# Reshaping a nanobody against a nucleoside diphosphate kinase regulator

The nanobody in this tutorial covers a patch of strands on a nucleoside diphosphate kinase regulator from Pirellulaceae, along with neighbouring loops and helices. This surface mixes exposed aromatic rings with charged side chains and accessible backbone.

Target sequence: MKSVATKYTVTTRDRTKITELLNDPQVCNHASADAQRLLRDRLQRAASVEASQVSGELVSMNSPFYLQDQTTGEVIKQWLCYPDAAGYSANDLSILSPLGAQVLGCRVGDEIVVDDANGRRRRFTVLRVLA

Starting binder: EVQLVESGGGLVQTGDSLRLSCAASGSTSPFYAMAWFRQAPGKQRELVARVFIDGSTDYADFAKVRFTISRDTAKQTVYLQMSSLRPEDTAVYYCAVMYPGDSYWGQGTQVTVSS

Predicted structure:
Amino acid sequence: MKSVATKYTVTTRDRTKITELLNDPQVCNHASADAQRLLRDRLQRAASVEASQVSGELVSMNSPFYLQDQTTGEVIKQWLCYPDAAGYSANDLSILSPLGAQVLGCRVGDEIVVDDANGRRRRFTVLRVLA
Amino acid sequence: EVQLVESGGGLVQTGDSLRLSCAASGSTSPFYAMAWFRQAPGKQRELVARVFIDGSTDYADFAKVRFTISRDTAKQTVYLQMSSLRPEDTAVYYCAVMYPGDSYWGQGTQVTVSS
Repeated sequence: MKSVATKYTVTTRDRTKITELLNDPQVCNHASADAQRLLRDRLQRAASVEASQVSGELVSMNSPFYLQDQTTGEVIKQWLCYPDAAGYSANDLSILSPLGAQVLGCRVGDEIVVDDANGRRRRFTVLRVLA
Repeated sequence: EVQLVESGGGLVQTGDSLRLSCAASGSTSPFYAMAWFRQAPGKQRELVARVFIDGSTDYADFAKVRFTISRDTAKQTVYLQMSSLRPEDTAVYYCAVMYPGDSYWGQGTQVTVSS
């Protein structure tokens, strides 16, 4: 029986571009080792699909999406992006951040667990992806 | 291949208005976001304004009152209406467009505001 552990899905294009990013020495010098490890693990575990097969429920690169904090109920908008487009607003979520690495390939309804910059454990639900 | 054509820059005086335009071609998909950034000499690139596919917008603090971003989805075009221009608005203004999986940047258009 094929394992259902591959609940994450990434597009072939995203896999290729993110792999190139992770192999770039400049990235290795600027992104935390933990974020890089999380992202490599996500890519290893994710199934690949063509971009034409992406549903409106899948978080992929450049997807705007909404998270709900499970503790506070706050809904936040995020935009999953490459590092060169990140850091300009609170909604920019770099793929090389801990949350970015954990959200890639998730679907509406999935839970995301990440430690924030202060080490506090945060739990979110993916509410909606704008496709 | 996506191509961006920026226009509308130029030399103006303090208090003038300008409208920047950026037309994207080479894709049939809607953009997830379209944005204007600027970079003055010796400074870091900064967001001016961004519009997402759901119509929501982000503005830098300096732009919230004086600038308006708008988008013509049918033409894949983004506009930046700039009013009450000041010398500190002098910069190269870059258009950026974000598709699923890719982002594209224009070559930039110079805006120079003289006193």

Numbering is sequential along each chain, rather than by an antibody scheme. All structures and binding changes here are computed, and none has been confirmed by measurement.

At the start, the binder's CDR1 rests against target Pro64, its CDR2 meets target Lys77, Trp79 and Asp92, and its CDR3 reaches target Arg13 and Asn62. Its framework contacts target Tyr88. Each design edits the running best, initially this starting binder.

## 1. Asp54Trp and Gly101Glu

Binder Asp54, in CDR2, forms a salt bridge with target Lys77, hydrogen-bonds to Tyr66 and touches Leu130. Binder Gly101, in CDR3, makes backbone hydrogen bonds to target Lys17 and Met61.

If you make these edits, predicted binding drops sharply. No reliable pose emerges. Tryptophan cannot keep the salt bridge, and glutamate may crowd a close backbone approach.

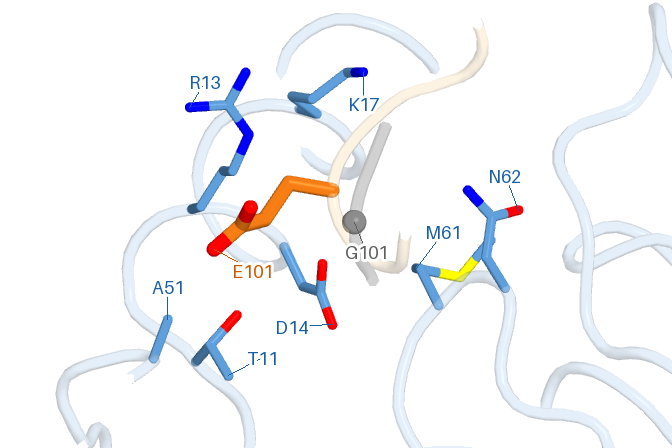
Gly101Glu overlaid on the earlier pose near target Lys17 and Met61, with the old side chain gray, the new one orange and target residues blue. These views use one predicted model apiece and draw its polar contacts as dashes; the text counts only contacts that most of the models share.

## 2. Asp58Pro and Met98Leu

Binder Asp58, in CDR2, hydrogen-bonds to target Ser89 and Asn91, while Met98, in CDR3, lies against target Trp79.

Our calculations indicate that this pair favors complex formation, and it becomes the running best. The binder shifts: Pro58 packs against target Tyr88 and hydrogen-bonds to it through the backbone, while Leu98 meets target Asn62. Proline's nonpolar ring plausibly suits the tyrosine, though either edit could supply the gain.

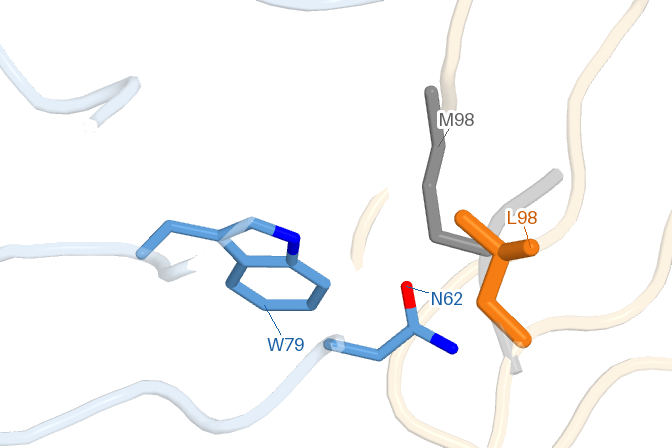
Met98Leu beside target Asn62 and Trp79.

## 3. Phe52Leu and Asp54Thr

In the binder's CDR2, Phe52 rests on target Trp79, and Asp54 now only grazes target Lys77.

With these edits, computed binding comes out far weaker than for the running best. The complex has no dependable arrangement. Losing an aromatic contact or a charge near the lysine might matter, but the contacts do not settle the cause.

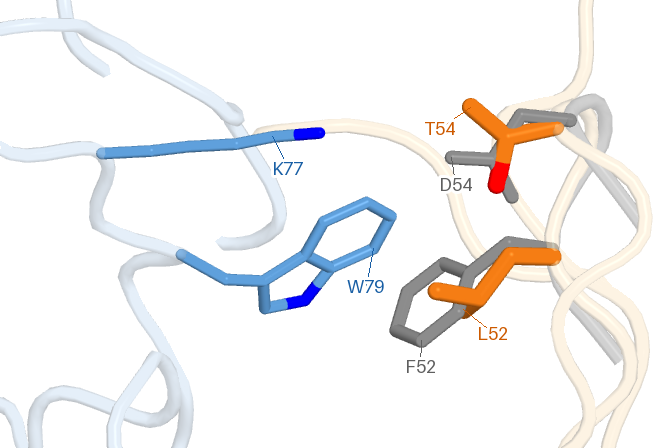
Phe52Leu and Asp54Thr overlaid on the earlier pose near target Lys77 and Trp79.

## 4. Asp54Glu, Tyr59Leu and Pro100Leu

Binder Asp54 brushes target Lys77, the backbone of binder Tyr59 hydrogen-bonds to target Tyr88, and CDR3's Pro100 touches target Val54.

It seems from the modelling that this variant binds much less strongly than the running best. Its placement is uncertain. Glutamate preserves the charge, so its extra length, the missing tyrosine ring or a loosened CDR3 may be responsible.

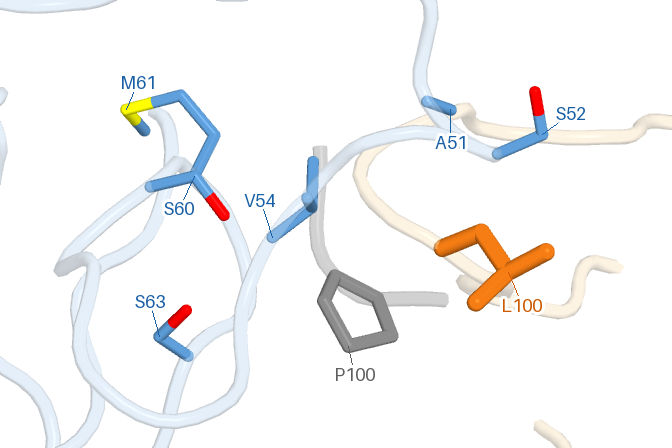
Pro100Leu overlaid on the earlier pose near target Val54, Ser60 and Ser63.

## 5. Phe52Gly and Tyr99Arg

Binder Phe52 contacts target Trp79, and binder Tyr99 hydrogen-bonds through its backbone to target Asn62.

This binder outperforms the running best in predicted binding and replaces it. Gly52 makes no lasting contact, and Arg99 keeps the backbone bond. Binder Arg50 gains hydrogen bonds to target Ser89 and the Ala85 backbone. Removing the ring at 52 may let Arg50 settle, and the phenylalanine appears dispensable here.

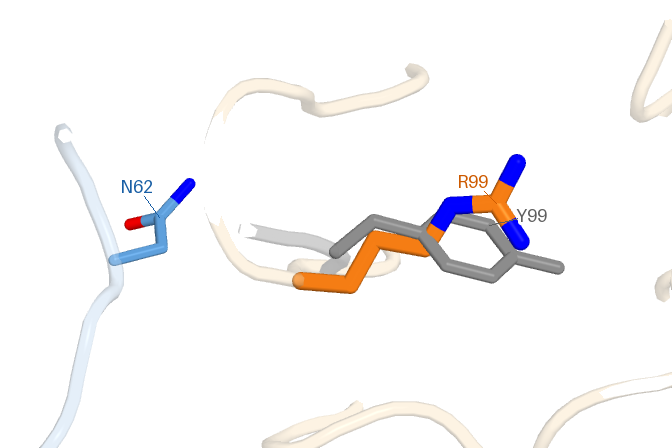
Tyr99Arg beside target Asn62.

## 6. Arg50Thr, Pro100Tyr and Gly101Ser

Besides those hydrogen bonds, binder Arg50 in CDR2 packs against target Trp79 and forms a salt bridge with Asp92. Binder Pro100 touches target Ser63 and Ala131, while Gly101 bonds through its backbone to target Thr11, Ser60 and Met61.

Make these three edits and predicted binding falls steeply. No convincing pose remains. Threonine lacks arginine's reach and charge, and the other edits may distort CDR3.

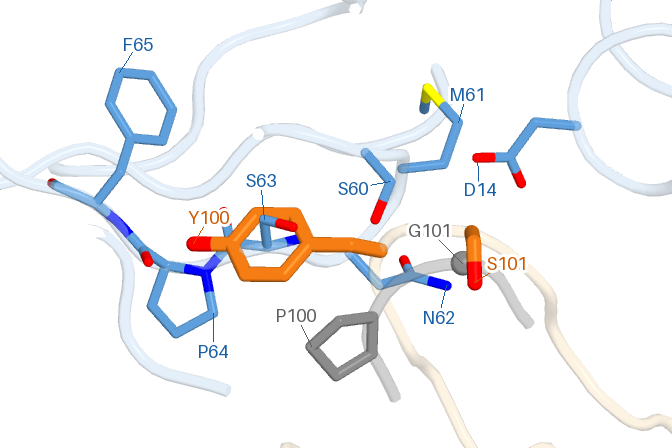
Pro100Tyr and Gly101Ser overlaid on the earlier pose near target Ser60, Met61 and Ser63.

## 7. Tyr32Pro and Arg50Ile

Binder Tyr32, in CDR1, lies against target Pro64 and Trp79. Binder Arg50 links target Trp79, Ala85, Ser89 and Asp92.

Our calculations indicate that these edits strongly disfavor complex formation. The binder finds no clear position. Isoleucine cannot reproduce arginine's polar bonds, and proline probably covers less target surface than tyrosine.

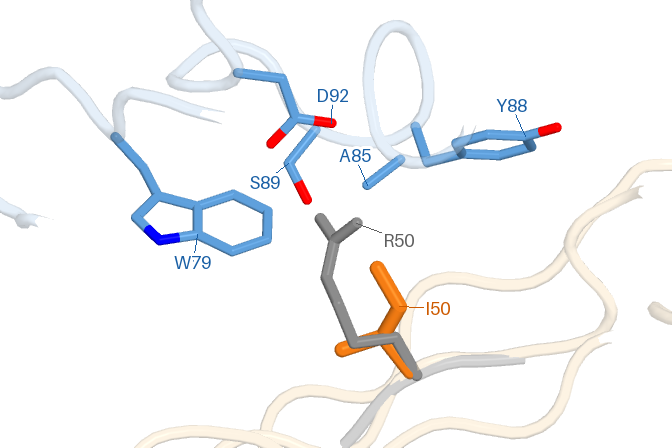
Arg50Ile overlaid on the earlier pose near target Trp79, Ala85 and Asp92.

## 8. Leu98Phe, Arg99Lys and Ser103Ala

In the binder's CDR3, Leu98 touches target Asn62 and Trp79, Arg99 bonds through its backbone to Asn62, and Ser103 hydrogen-bonds to target Lys17.

With these edits, predicted binding comes out stronger, so all three are carried forward. Phe98 packs against target Trp79, while Lys99 and Ala103 only skim Asn62. Binder Gly101 now makes backbone bonds to target Arg13 and Asn62. Aromatic packing is a plausible source of the gain, although no edit is tested alone.

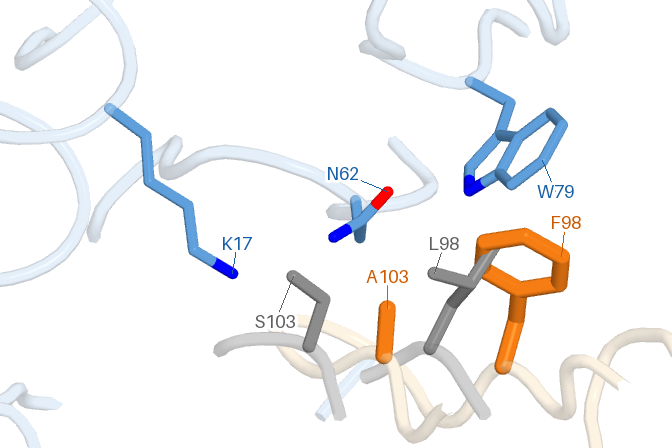
Leu98Phe and Ser103Ala near target Lys17, Asn62 and Trp79.

## 9. Phe98Trp, Gly101Asp and Asp102Tyr

Binder Phe98 rests on target Trp79, Gly101 bonds to target Arg13 and Asn62, and Asp102 forms a salt bridge with that arginine.

This variant appears, by calculation, to bind far less strongly than the running best. It adopts a different pose, with Trp98 on target Ala86 and Gly87, Asp101 on target Leu96, and Tyr102 on target Pro98. Added bulk and the lost salt bridge may dislodge CDR3.

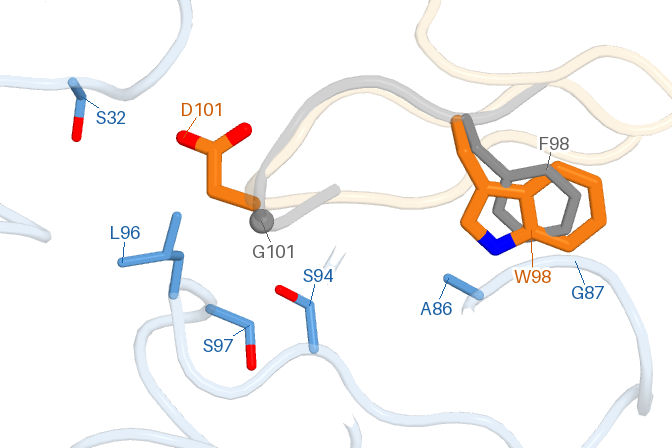
Gly101Asp and Phe98Trp near target Ala86, Gly87 and Leu96, with the earlier binder overlaid on the new pose.

## 10. Arg50Tyr, Pro58Ile and Gly101Arg

Binder Arg50 contacts target Trp79, Ala85 and Asp92, and Pro58 sits against target Tyr88. Binder Gly101 holds target Arg13 and Asn62.

This binder greatly underperforms the running best in modelled binding. Its pose is unresolved. Tyrosine cannot form the salt bridge to target Asp92, and an arginine at 101 could clash or repel target Arg13.

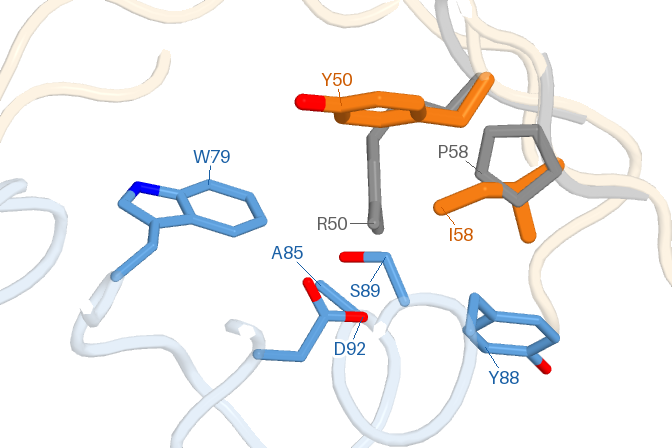
Arg50Tyr and Pro58Ile overlaid on the earlier pose near target Trp79, Tyr88 and Asp92.

## 11. Tyr32Gly and Arg50Met

Binder Tyr32 now touches target Pro64, Lys77 and Trp79, while binder Arg50 contacts that same tryptophan, Ala85 and Asp92.

If you make this pair of edits, expected binding goes down steeply. No trustworthy pose is found. Methionine is long but uncharged, suggesting that reach cannot replace arginine, though removing the tyrosine ring could also explain the loss.

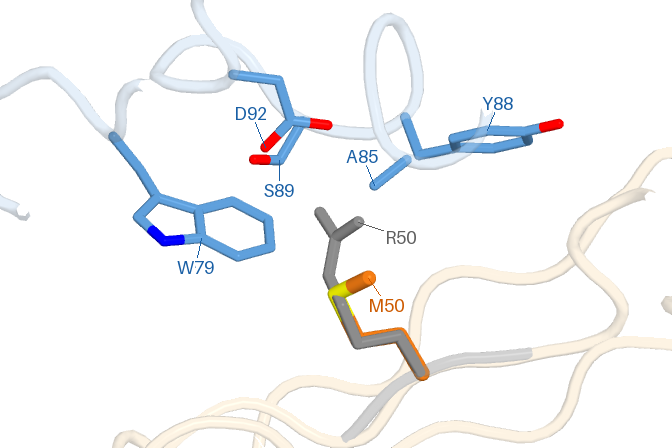
Arg50Met overlaid on the earlier pose near target Trp79, Ala85 and Asp92.

## 12. Tyr32Glu, Lys99Leu and Gly101Ser

Binder Tyr32 covers target Pro64, Lys77 and Trp79. Binder Lys99 grazes target Asn62, and Gly101 bonds to Asn62 and Arg13.

Calculations indicate that this combination heavily disfavors the complex. They yield no settled arrangement. Glutamate might pair with target Lys77 but gives up ring packing, and even serine may crowd position 101.

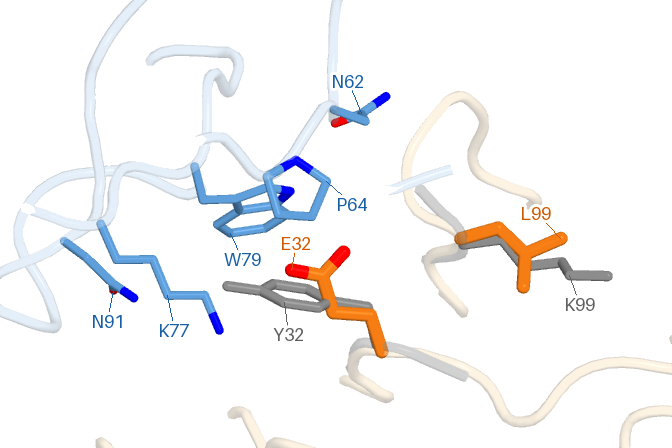
Tyr32Glu and Lys99Leu overlaid on the earlier pose near target Asn62, Pro64 and Lys77.

## 13. Tyr32Asn and Arg50Thr

Binder Tyr32 and Arg50 both lean on target Trp79, and the arginine also pairs with target Asp92.

With these edits, predicted binding comes out much weaker than for the running best. The binder cannot be placed reliably. Two short polar side chains probably leave the tryptophan poorly covered and the aspartate without its partner.

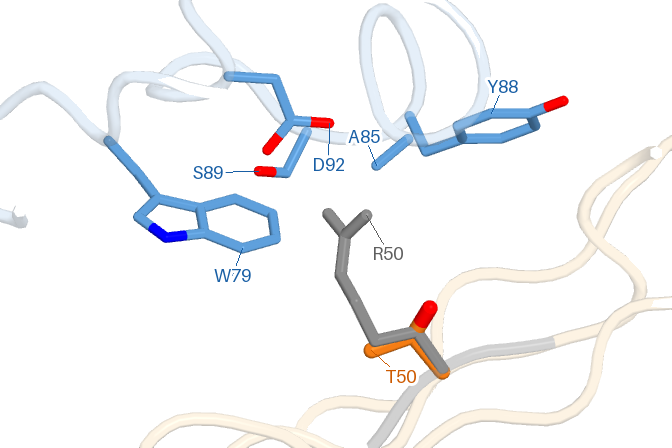
Arg50Thr overlaid on the earlier pose near target Trp79 and Asp92.

## 14. Tyr32Arg, Tyr59Asn and Phe98Ile

Binder Tyr32 and Phe98 share target Trp79, with Tyr32 also touching Pro64 and Lys77. Binder Tyr59 lightly brushes target Tyr88.

The modelled variant seems to bind far less strongly than the running best. No firm pose appears. Both rings contacting the tryptophan disappear, and Arg32 may repel target Lys77.

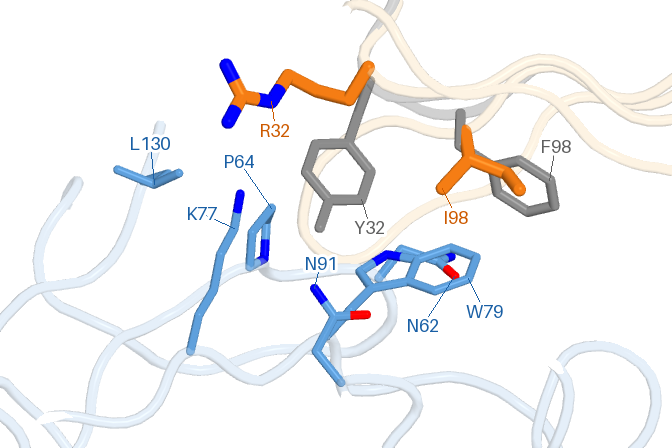
Tyr32Arg and Phe98Ile overlaid on the earlier pose near target Pro64, Lys77 and Trp79.

## 15. Phe98Tyr and Gly101Ile

Binder Phe98 meets target Trp79, while the backbone of Gly101 bonds to target Arg13 and Asn62.

This binder falls well short of the running best in predicted binding. Its position is doubtful. Tyrosine adds only a hydroxyl, so branched isoleucine replacing glycine is the likelier cause.

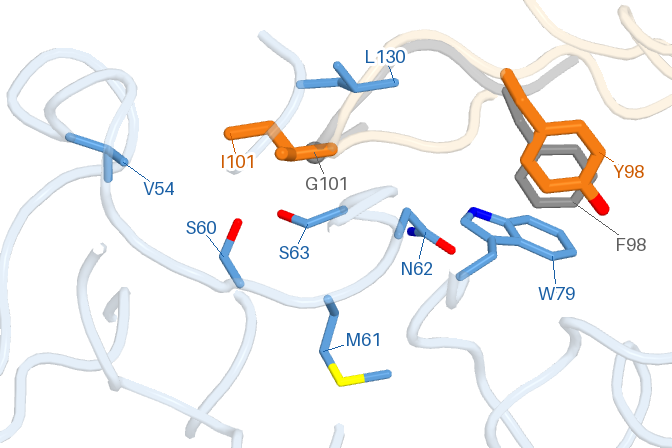
Gly101Ile and Phe98Tyr overlaid on the earlier pose near target Met61, Asn62 and Trp79.

## 16. Phe98Arg and Pro100Gly

Binder Phe98 packs against target Trp79, and Pro100 against target Pro64 and Ala131.

Make these edits and computed binding drops greatly. No credible pose results. Arginine puts a charge where a nonpolar ring sat, and glycine may leave the loop too flexible.

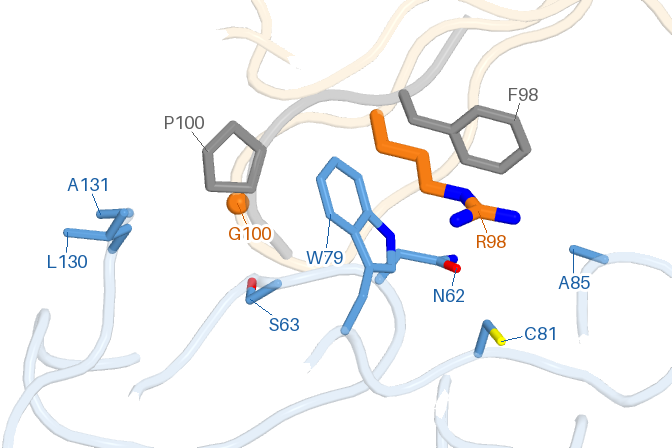
Phe98Arg and Pro100Gly near target Asn62, Trp79 and Ala131.

## What this target wants from a binder

Design 8 is the best overall, with a confidently modelled interface and predicted binding far stronger than at the start. It carries Phe52Gly, Asp58Pro, Met98Phe, Tyr99Lys and Ser103Ala.

Final binder: EVQLVESGGGLVQTGDSLRLSCAASGSTSPFYAMAWFRQAPGKQRELVARVGIDGSTPYADFAKVRFTISRDTAKQTVYLQMSSLRPEDTAVYYCAVFKPGDAYWGQGTQVTVSS

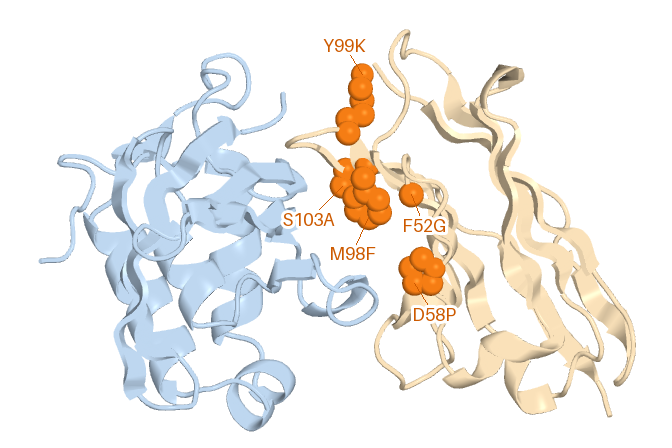
The final complex, with the target pale blue, the binder pale orange and side chains that differ from the start as orange spheres.

The predictions favor surrounding target Trp79 with aromatic rings at binder positions 32 and 98 and an arginine at 50, whose charged tip also reaches target Asp92 and the Ala85 backbone. In CDR3, they favor a compact, rigid Pro100 against target Pro64, Gly101 for close backbone bonding, and acidic Asp102 opposite target Arg13.

Nonpolar Pro58 and Leu47 on the binder suit target Tyr88. The framework also contributes: Arg45 pairs with target Asp84, Phe37 packs against Asp84 and Ala85, and Gln44 hydrogen-bonds to target Gln26. Binder positions 52 and 103 accept small residues, and 99 accepts a basic one.

The predictions argue most consistently against replacing binder Tyr32, Arg50 or Gly101, and also discourage changing Asp54 or Pro100. Every design altering one of these fares far worse, but because edits always come in groups, each position's individual importance remains an inference.